# A helical minibinder against a DUF1488 family protein

An isoleucine on one strand of the target, a DUF1488 family protein from Rhodospirillales, lay beneath two helices of a 63-residue minibinder. Near it were a valine and a loop bearing a leucine and a glutamate.

Target sequence: MALTFLNETPVYNPDRETLRMVGIAASGHVVCRVTKPAILACEQVAEASPTQLLEIFSRHRDLFEKTAQQKYLTGGQQPDGSILIGS

Starting binder: NNYSEEEYKKIFLKIAKKFGFSEGEAERLFRMFLKIKDQAKTLEEAKRLMESIFRAVIVQRAN

Folding the sequences together gives this model.
């Protein structure tokens, strides 16, 4: 089963500097986190507020969902089962 | 499995209420269940998939 994403606004965690989006797989839900650097790189922006990060993410959401899907299908989950996009 | 879309919707709405979702939001989320329901081969698997959707929304919205 592919990883299917909710059509929900992601939550930015300033302590982790990541956006959280959650997907559904046959095994249950899968937490995905997208790093601030990965979001900034989409539009080659040096810095952004949490609101701006959400806006950039929204414009590129299909890319992040596709990347998470590929990681899910190719064994790219973290030890805790989550998917991290970016570094 | 042997259940019609309408029968699944009734079960889905009942479970949604237990998780605290409104009928309108549950009807929106039911469309997601329809996209993935063929992954479930039994009624019990379908119910677990429904619950996973509600849990995923709760986790997504948590701070």
């Amino acid at each position: 089963m592919a990883l299917t994403f909710l059509n929900e606004t992601p939550v930015y965690n300033p302590d982790r500097e990541t956006l959280r989006m959650v997907g559904i797989a046959a095994s249950g839900h899968v937490v995905c986190r997208v790093t601030k650097p990965a979001i900034l790189a989409c539009e080659q922006v040096a810095e952004a507020s949490p609101t701006q990060l959400l806006e950039i993410f929204s414009r590129h959401r299909d890319l992040f969902e596709k990347t998470a899907q590929q990681k899910y299908l190719t064994g790219g989950q973290q030890p805790d089962g989550s998917i991290l996009i970016g570094s | 499995n042997n259940y019609s879309e309408e029968e699944y919707k009734k079960i889905f709405l009942k479970i949604a209420k237990k998780f605290g979702f409104s009928e309108g939001e549950a009807e929106r989320l039911f469309r997601m269940f329809l996209k993935i329901k063929d992954q479930a081969k039994t009624l019990e698997e379908a119910k677990r998939l429904m619950e996973s959707i509600f849990r995923a929304v709760i986790v997504q919205r948590a701070n």

All structures and binding outcomes here were computed, and none was measured. Each design was made from the best so far, the baseline, and compared with it. Mutations always refer to the binder.

## The helices over the target's strands

With I36->K and S52->Y, predicted binding worsened sharply. Binder I36 had rested against target T4 and I24, and S52 against target G28. The variant could not be placed reliably; either a charge beside the isoleucine or a bulky ring against the loop may have been responsible.

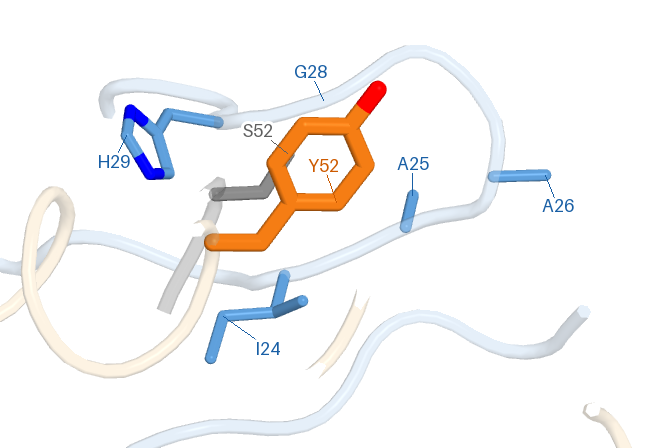
S52->Y, with the old side chain gray, the new one orange, and target I24, A25, A26, G28 and H29 blue. Only one of the repeated predictions is pictured each time, with dashes for its possible hydrogen bonds; the text goes by what most predictions agree on, which may be fewer bonds.

The design with I53->K, A56->L and Q60->A was expected to bind far more weakly than the baseline. Binder I53 and A56 had covered target I24, while Q60 had hydrogen-bonded to the backbone of target R20 and V22. With both features altered, no dependable complex emerged.

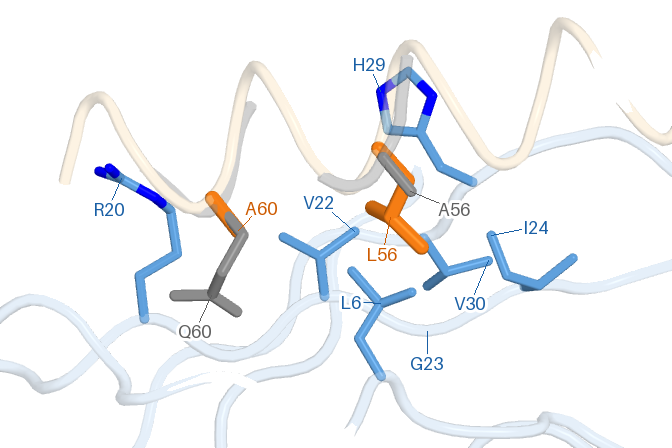
Q60->A and A56->L, laid onto the earlier pose, with target L6, R20, V22, I24 and H29.

According to the prediction, M32->Y, S52->A and V59->A made binding much worse. Binder M32 had touched target F5 and L6, S52 target G28, and V59 target R20 and H29. The new arrangement was too uncertain to assign blame.

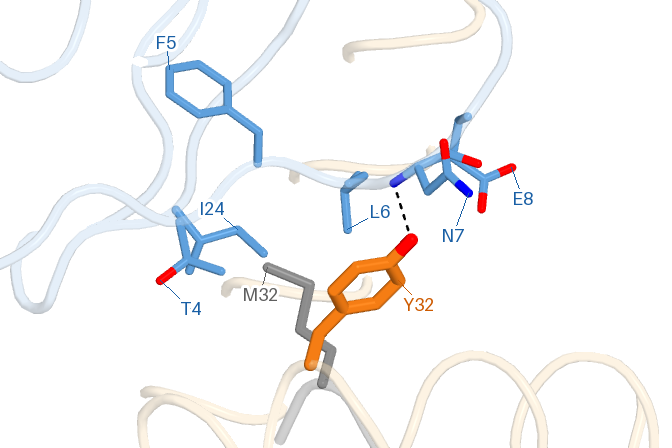
M32->Y beside target T4, F5, L6 and I24.

Where M32->W and V57->A were made, modelled affinity fell steeply. The tryptophan kept target F5 and L6 and added T4 and I24, but binder I36 lost target I24, and A57 only grazed target L6. The ring may have displaced its neighbour while alanine left the leucine poorly covered.

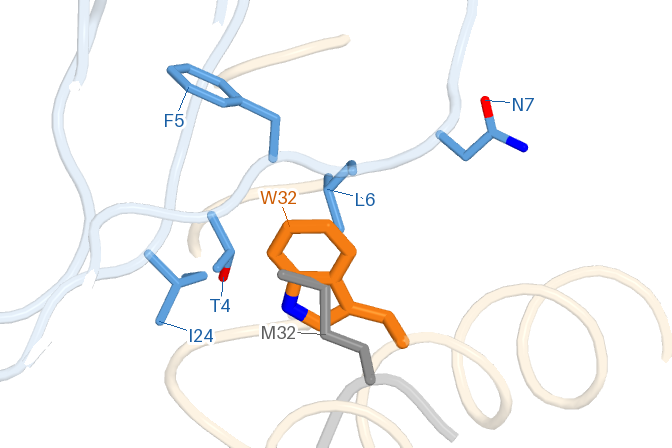
M32->W with target T4, F5, L6, N7 and I24.

Next came I53->D, V59->A and Q60->N, and computed binding dropped a long way. No trustworthy pose remained. A carboxylate would presumably be costly to bury against target I24, and asparagine might fall short of the target backbone that glutamine had reached.

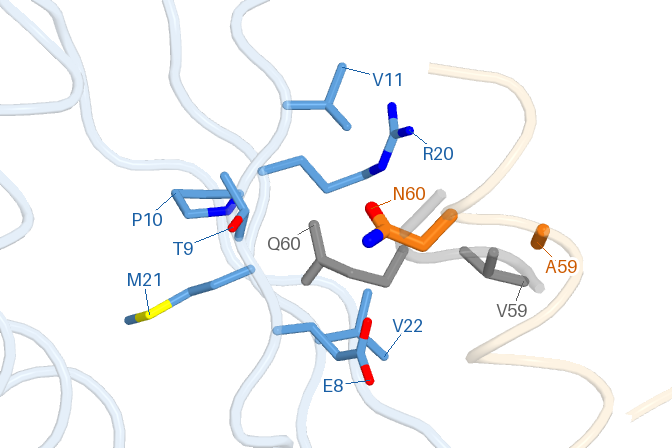
Q60->N and V59->A, laid onto the earlier pose, near target E8, P10, R20 and V22.

## Around target L6, E8 and I24

R28->K with I53->V produced essentially unaltered predicted binding, so the baseline stayed. Lysine lost the arginine's salt bridge to target E8, while valine still met target I24 and binder V59 gained target V22. That salt bridge seemed dispensable, unless the other changes masked its loss.

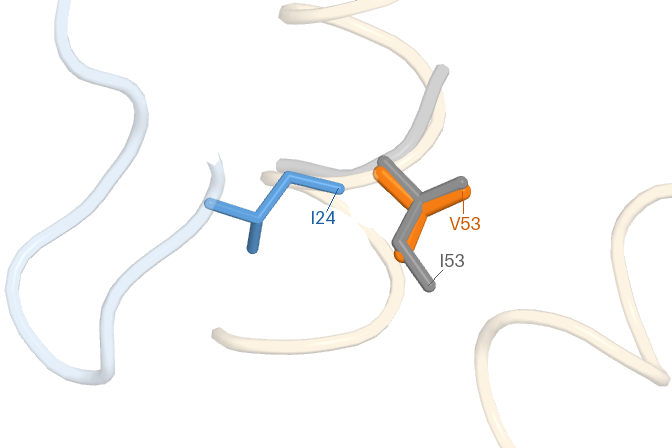
I53->V beside target I24.

For M32->Y with Q60->W, the computed verdict was much weaker binding. The binder found no well-defined position. Tryptophan probably could not reproduce the glutamine's hydrogen bonds to target R20 and V22, though tyrosine near target L6 was also suspect.

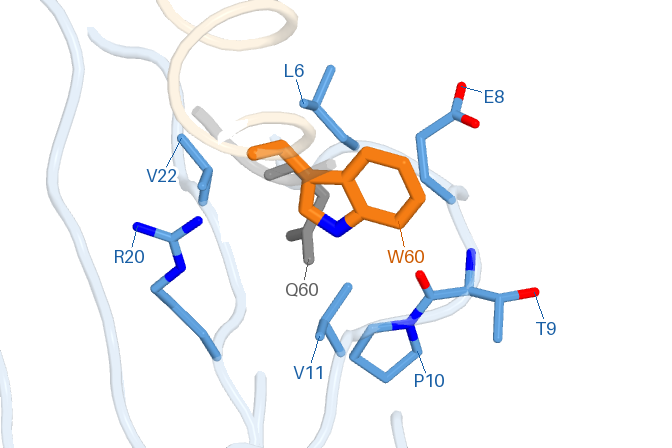
Q60->W among target L6, E8, P10, R20 and V22.

The M32->A, A56->I and A62->Q design was expected to fall far below the baseline in affinity. Its pose was unresolved. Shortening residue 32 may have uncovered target L6, and isoleucine may have crowded the space alanine had occupied against target I24 and H29. Binder A62 had held target R20 through its backbone.

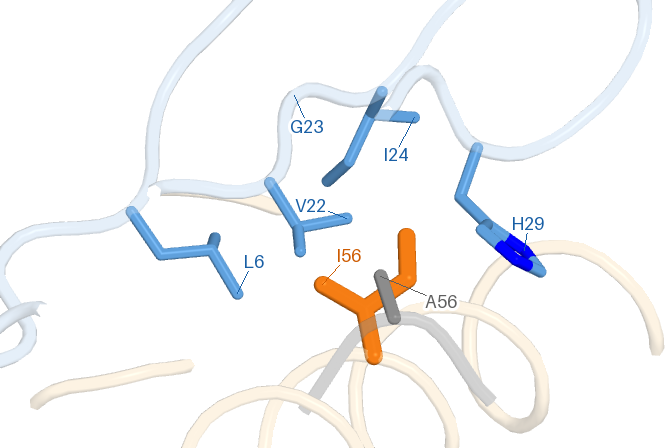
A56->I with target L6, V22, G23, I24 and H29.

By prediction, the M32->I and Q39->E variant bound about as well as the baseline, and it was not kept. Isoleucine retained target L6 but gave up F5, and glutamate lay against target M1 as glutamine had. Touching the phenylalanine appeared optional.

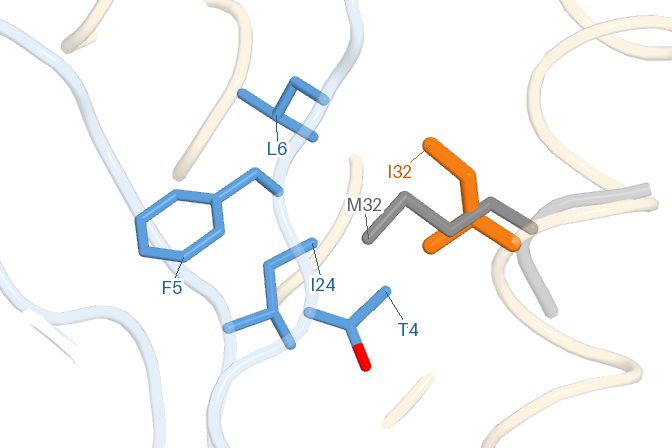
M32->I beside target T4, F5, L6 and I24.

Where M32->I and I53->V were combined, predicted affinity climbed, giving a new baseline. Binder I32 kept target L6, V53 kept target I24, and K35 newly reached target T4. Each mutation had already appeared in a neutral design with another partner; together, the compact branched side chains may have let the helices settle better.

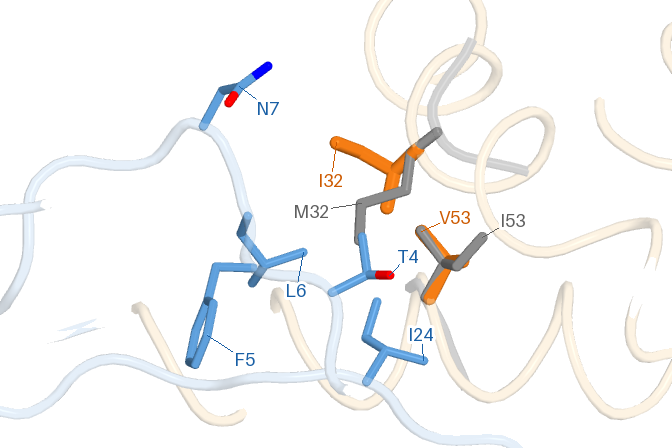
M32->I and I53->V with target T4, F5, L6, N7 and I24.

## The target's A25 to G28 loop and amino terminus

F21->I, S52->A and V53->I were tried next, and modelled binding dropped. Binder residue 21 had no stable target contact in either form, A52 met target G28, which serine had only brushed, and residue 53 stayed on target I24. However, binder K35 lost target T4, and Q39 lost the hydrogen bond it now made to the target A26 backbone. This fitted a preference for valine at 53 without proving it.

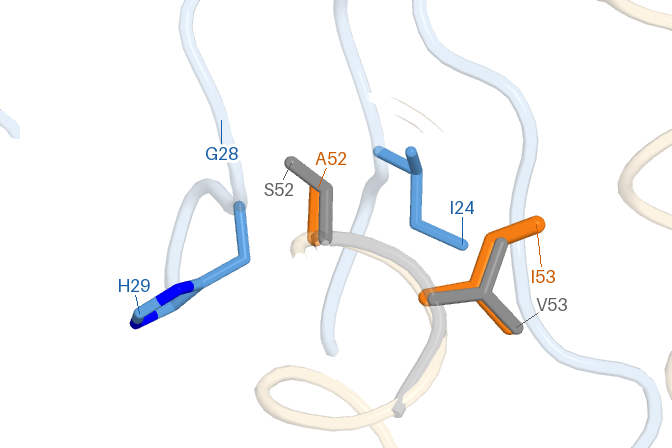
S52->A and V53->I near target I24, G28 and H29.

L49->I with S52->N left predicted binding about the same, and the baseline stood. Residue 49 stayed against target A26, and asparagine added hydrogen bonds to the backbone of target A25 and A26. Losses elsewhere may have offset these, including binder I32 from target L6 and Q39 from target A26.

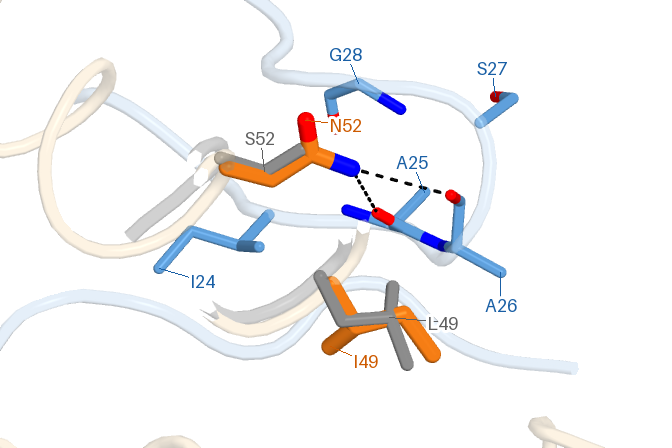
S52->N and L49->I with target I24, A25, A26, S27 and G28.

The computed verdict on Q39->K, S52->N and A62->G was improved binding, and all were carried forward. Residue 39 moved its hydrogen bond from the backbone of target A26 to that of A2, N52 lay against target G28, and G62 gave up a backbone bond to target R20. Binder A56 gained target V22, while Q60 gained target P10 and traded a bond to the R20 backbone for one to the E8 backbone. The benefit could not be traced to one mutation.

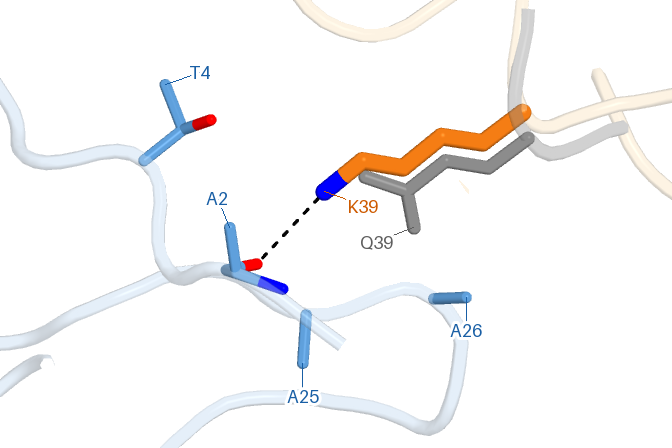
Q39->K with target A2, T4, A25 and A26.

## The end of the binder's third helix

The design with N52->H, V57->I and V59->Y was expected to bind far more weakly than this baseline. Each larger residue reached further: histidine to target A26 and S27, isoleucine to target E8, and tyrosine to target V31. Yet binder A56 lost target V22, and Q60 lost target L6 and its bond to the E8 backbone. Added bulk apparently cost some of the central fit.

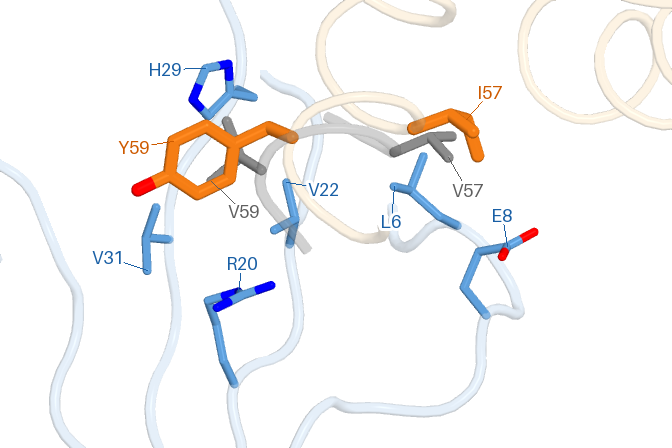
V59->Y and V57->I with target L6, E8, R20, V22, H29 and V31.

According to the prediction, R28->L, L49->R and Q60->H made binding far worse. No reliable placement was found. Binder R28 had already had no lasting target contact, so the likelier causes were a charge against target A26 or the loss of the glutamine's bonds to target E8 and V22.

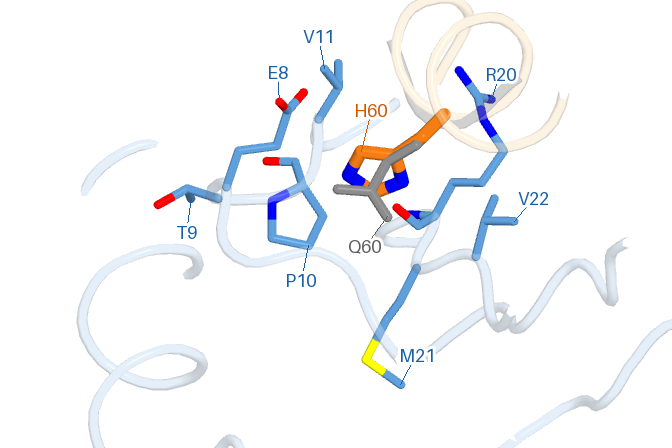
Q60->H, laid onto the earlier pose, near target E8, P10, R20 and V22.

## The nonpolar face and its margins

With I32->M and V57->H, modelled affinity plunged. Both positions had touched target L6, and the variant's pose was uncertain. Since methionine had been tolerated in the starting binder, the polar histidine beside that leucine was the stronger suspect.

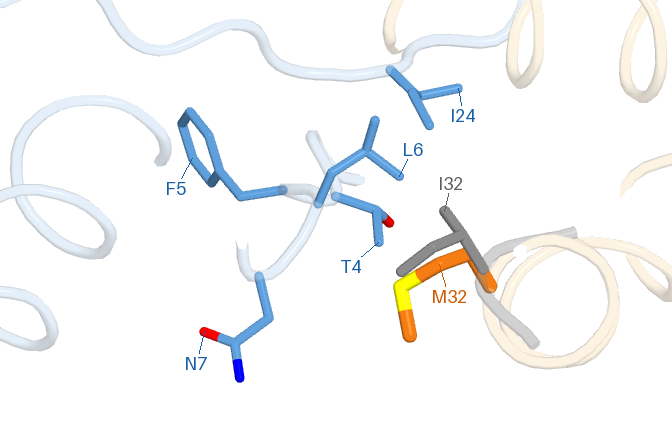
I32->M beside target T4, F5, L6, N7 and I24.

K14->E and I36->M followed; computed binding rose, and both entered the baseline. Residue 14, on the first helix, had no persistent target contact before or after. Binder I36 had by then touched only target T4, whereas methionine spanned T4 and I24. Its flexible reach plausibly explained the gain, though the charge reversal could have contributed.

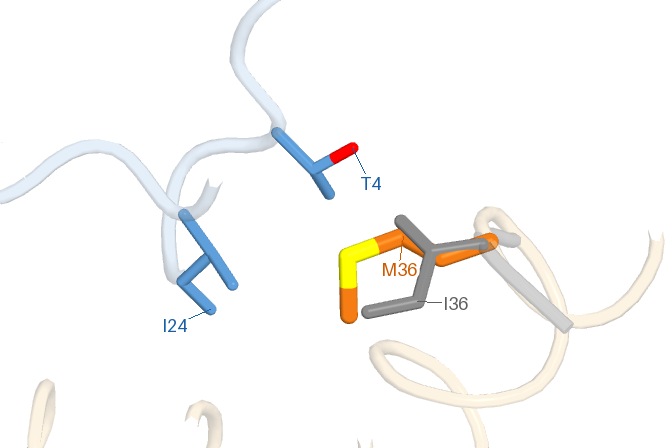
I36->M with target T4 and I24.

R31->K with L49->I produced no clear change in predicted binding and was not kept. Neither residue at 31 engaged the target steadily, and isoleucine met target A26 as leucine had. Binder M36 picked up target A25 without evident benefit.

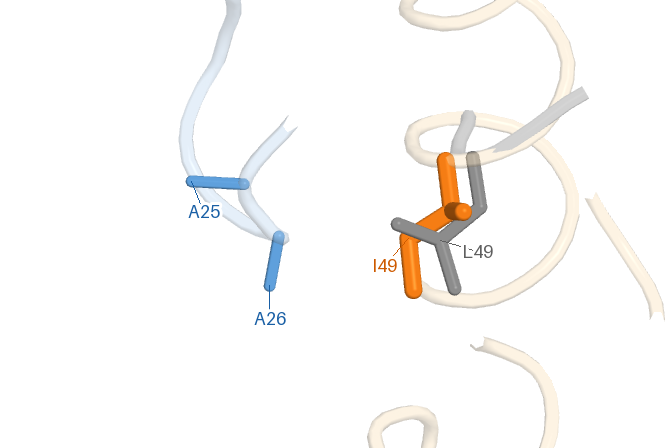
L49->I beside target A25 and A26.

## The whole interface

The best design carried K14->E, M32->I, I36->M, Q39->K, S52->N, I53->V and A62->G. It was predicted to bind far better than the start, with a confidently modelled interface.

Final binder: NNYSEEEYKKIFLEIAKKFGFSEGEAERLFRIFLKMKDKAKTLEEAKRLMENVFRAVIVQRGN

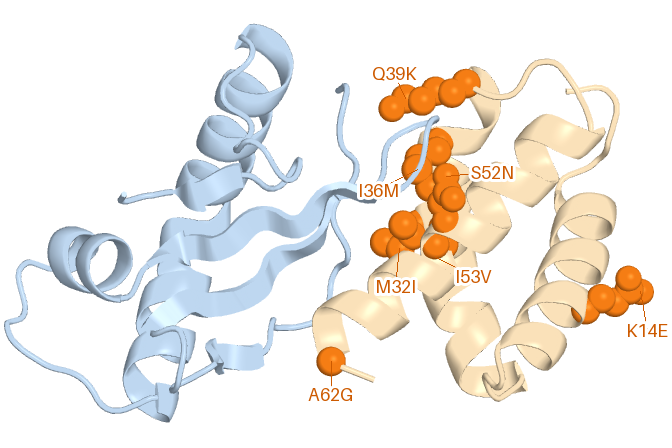
The final complex, with the target pale blue, the binder pale orange, and side chains that differ from the start as orange spheres.

The predictions favored modestly sized nonpolar side chains at the centre: binder I32 and V57 on target L6, V53 and A56 on target I24, V59 on target V22 and H29, and a flexible M36 across target T4 and I24. They also favored keeping binder Q60, whose amide bonded to the backbone of target E8 and V22, while the binder backbone at 59 and 60 held target R20. Every design replacing that glutamine fared far worse, though always alongside other mutations.

At the rim, the favored design offered polar K39 and N52 to the target backbone, finally at M1 and A25, with K35 against target T4 and an aliphatic residue at 49 against target A26. Binder R61, never varied, formed a salt bridge with target E8. The predictions disfavored designs with charges at binder 36, 49 or 53, aromatics or alanine at 32, or extra bulk at 56, 57 and 59, even when the larger side chains touched more of the target.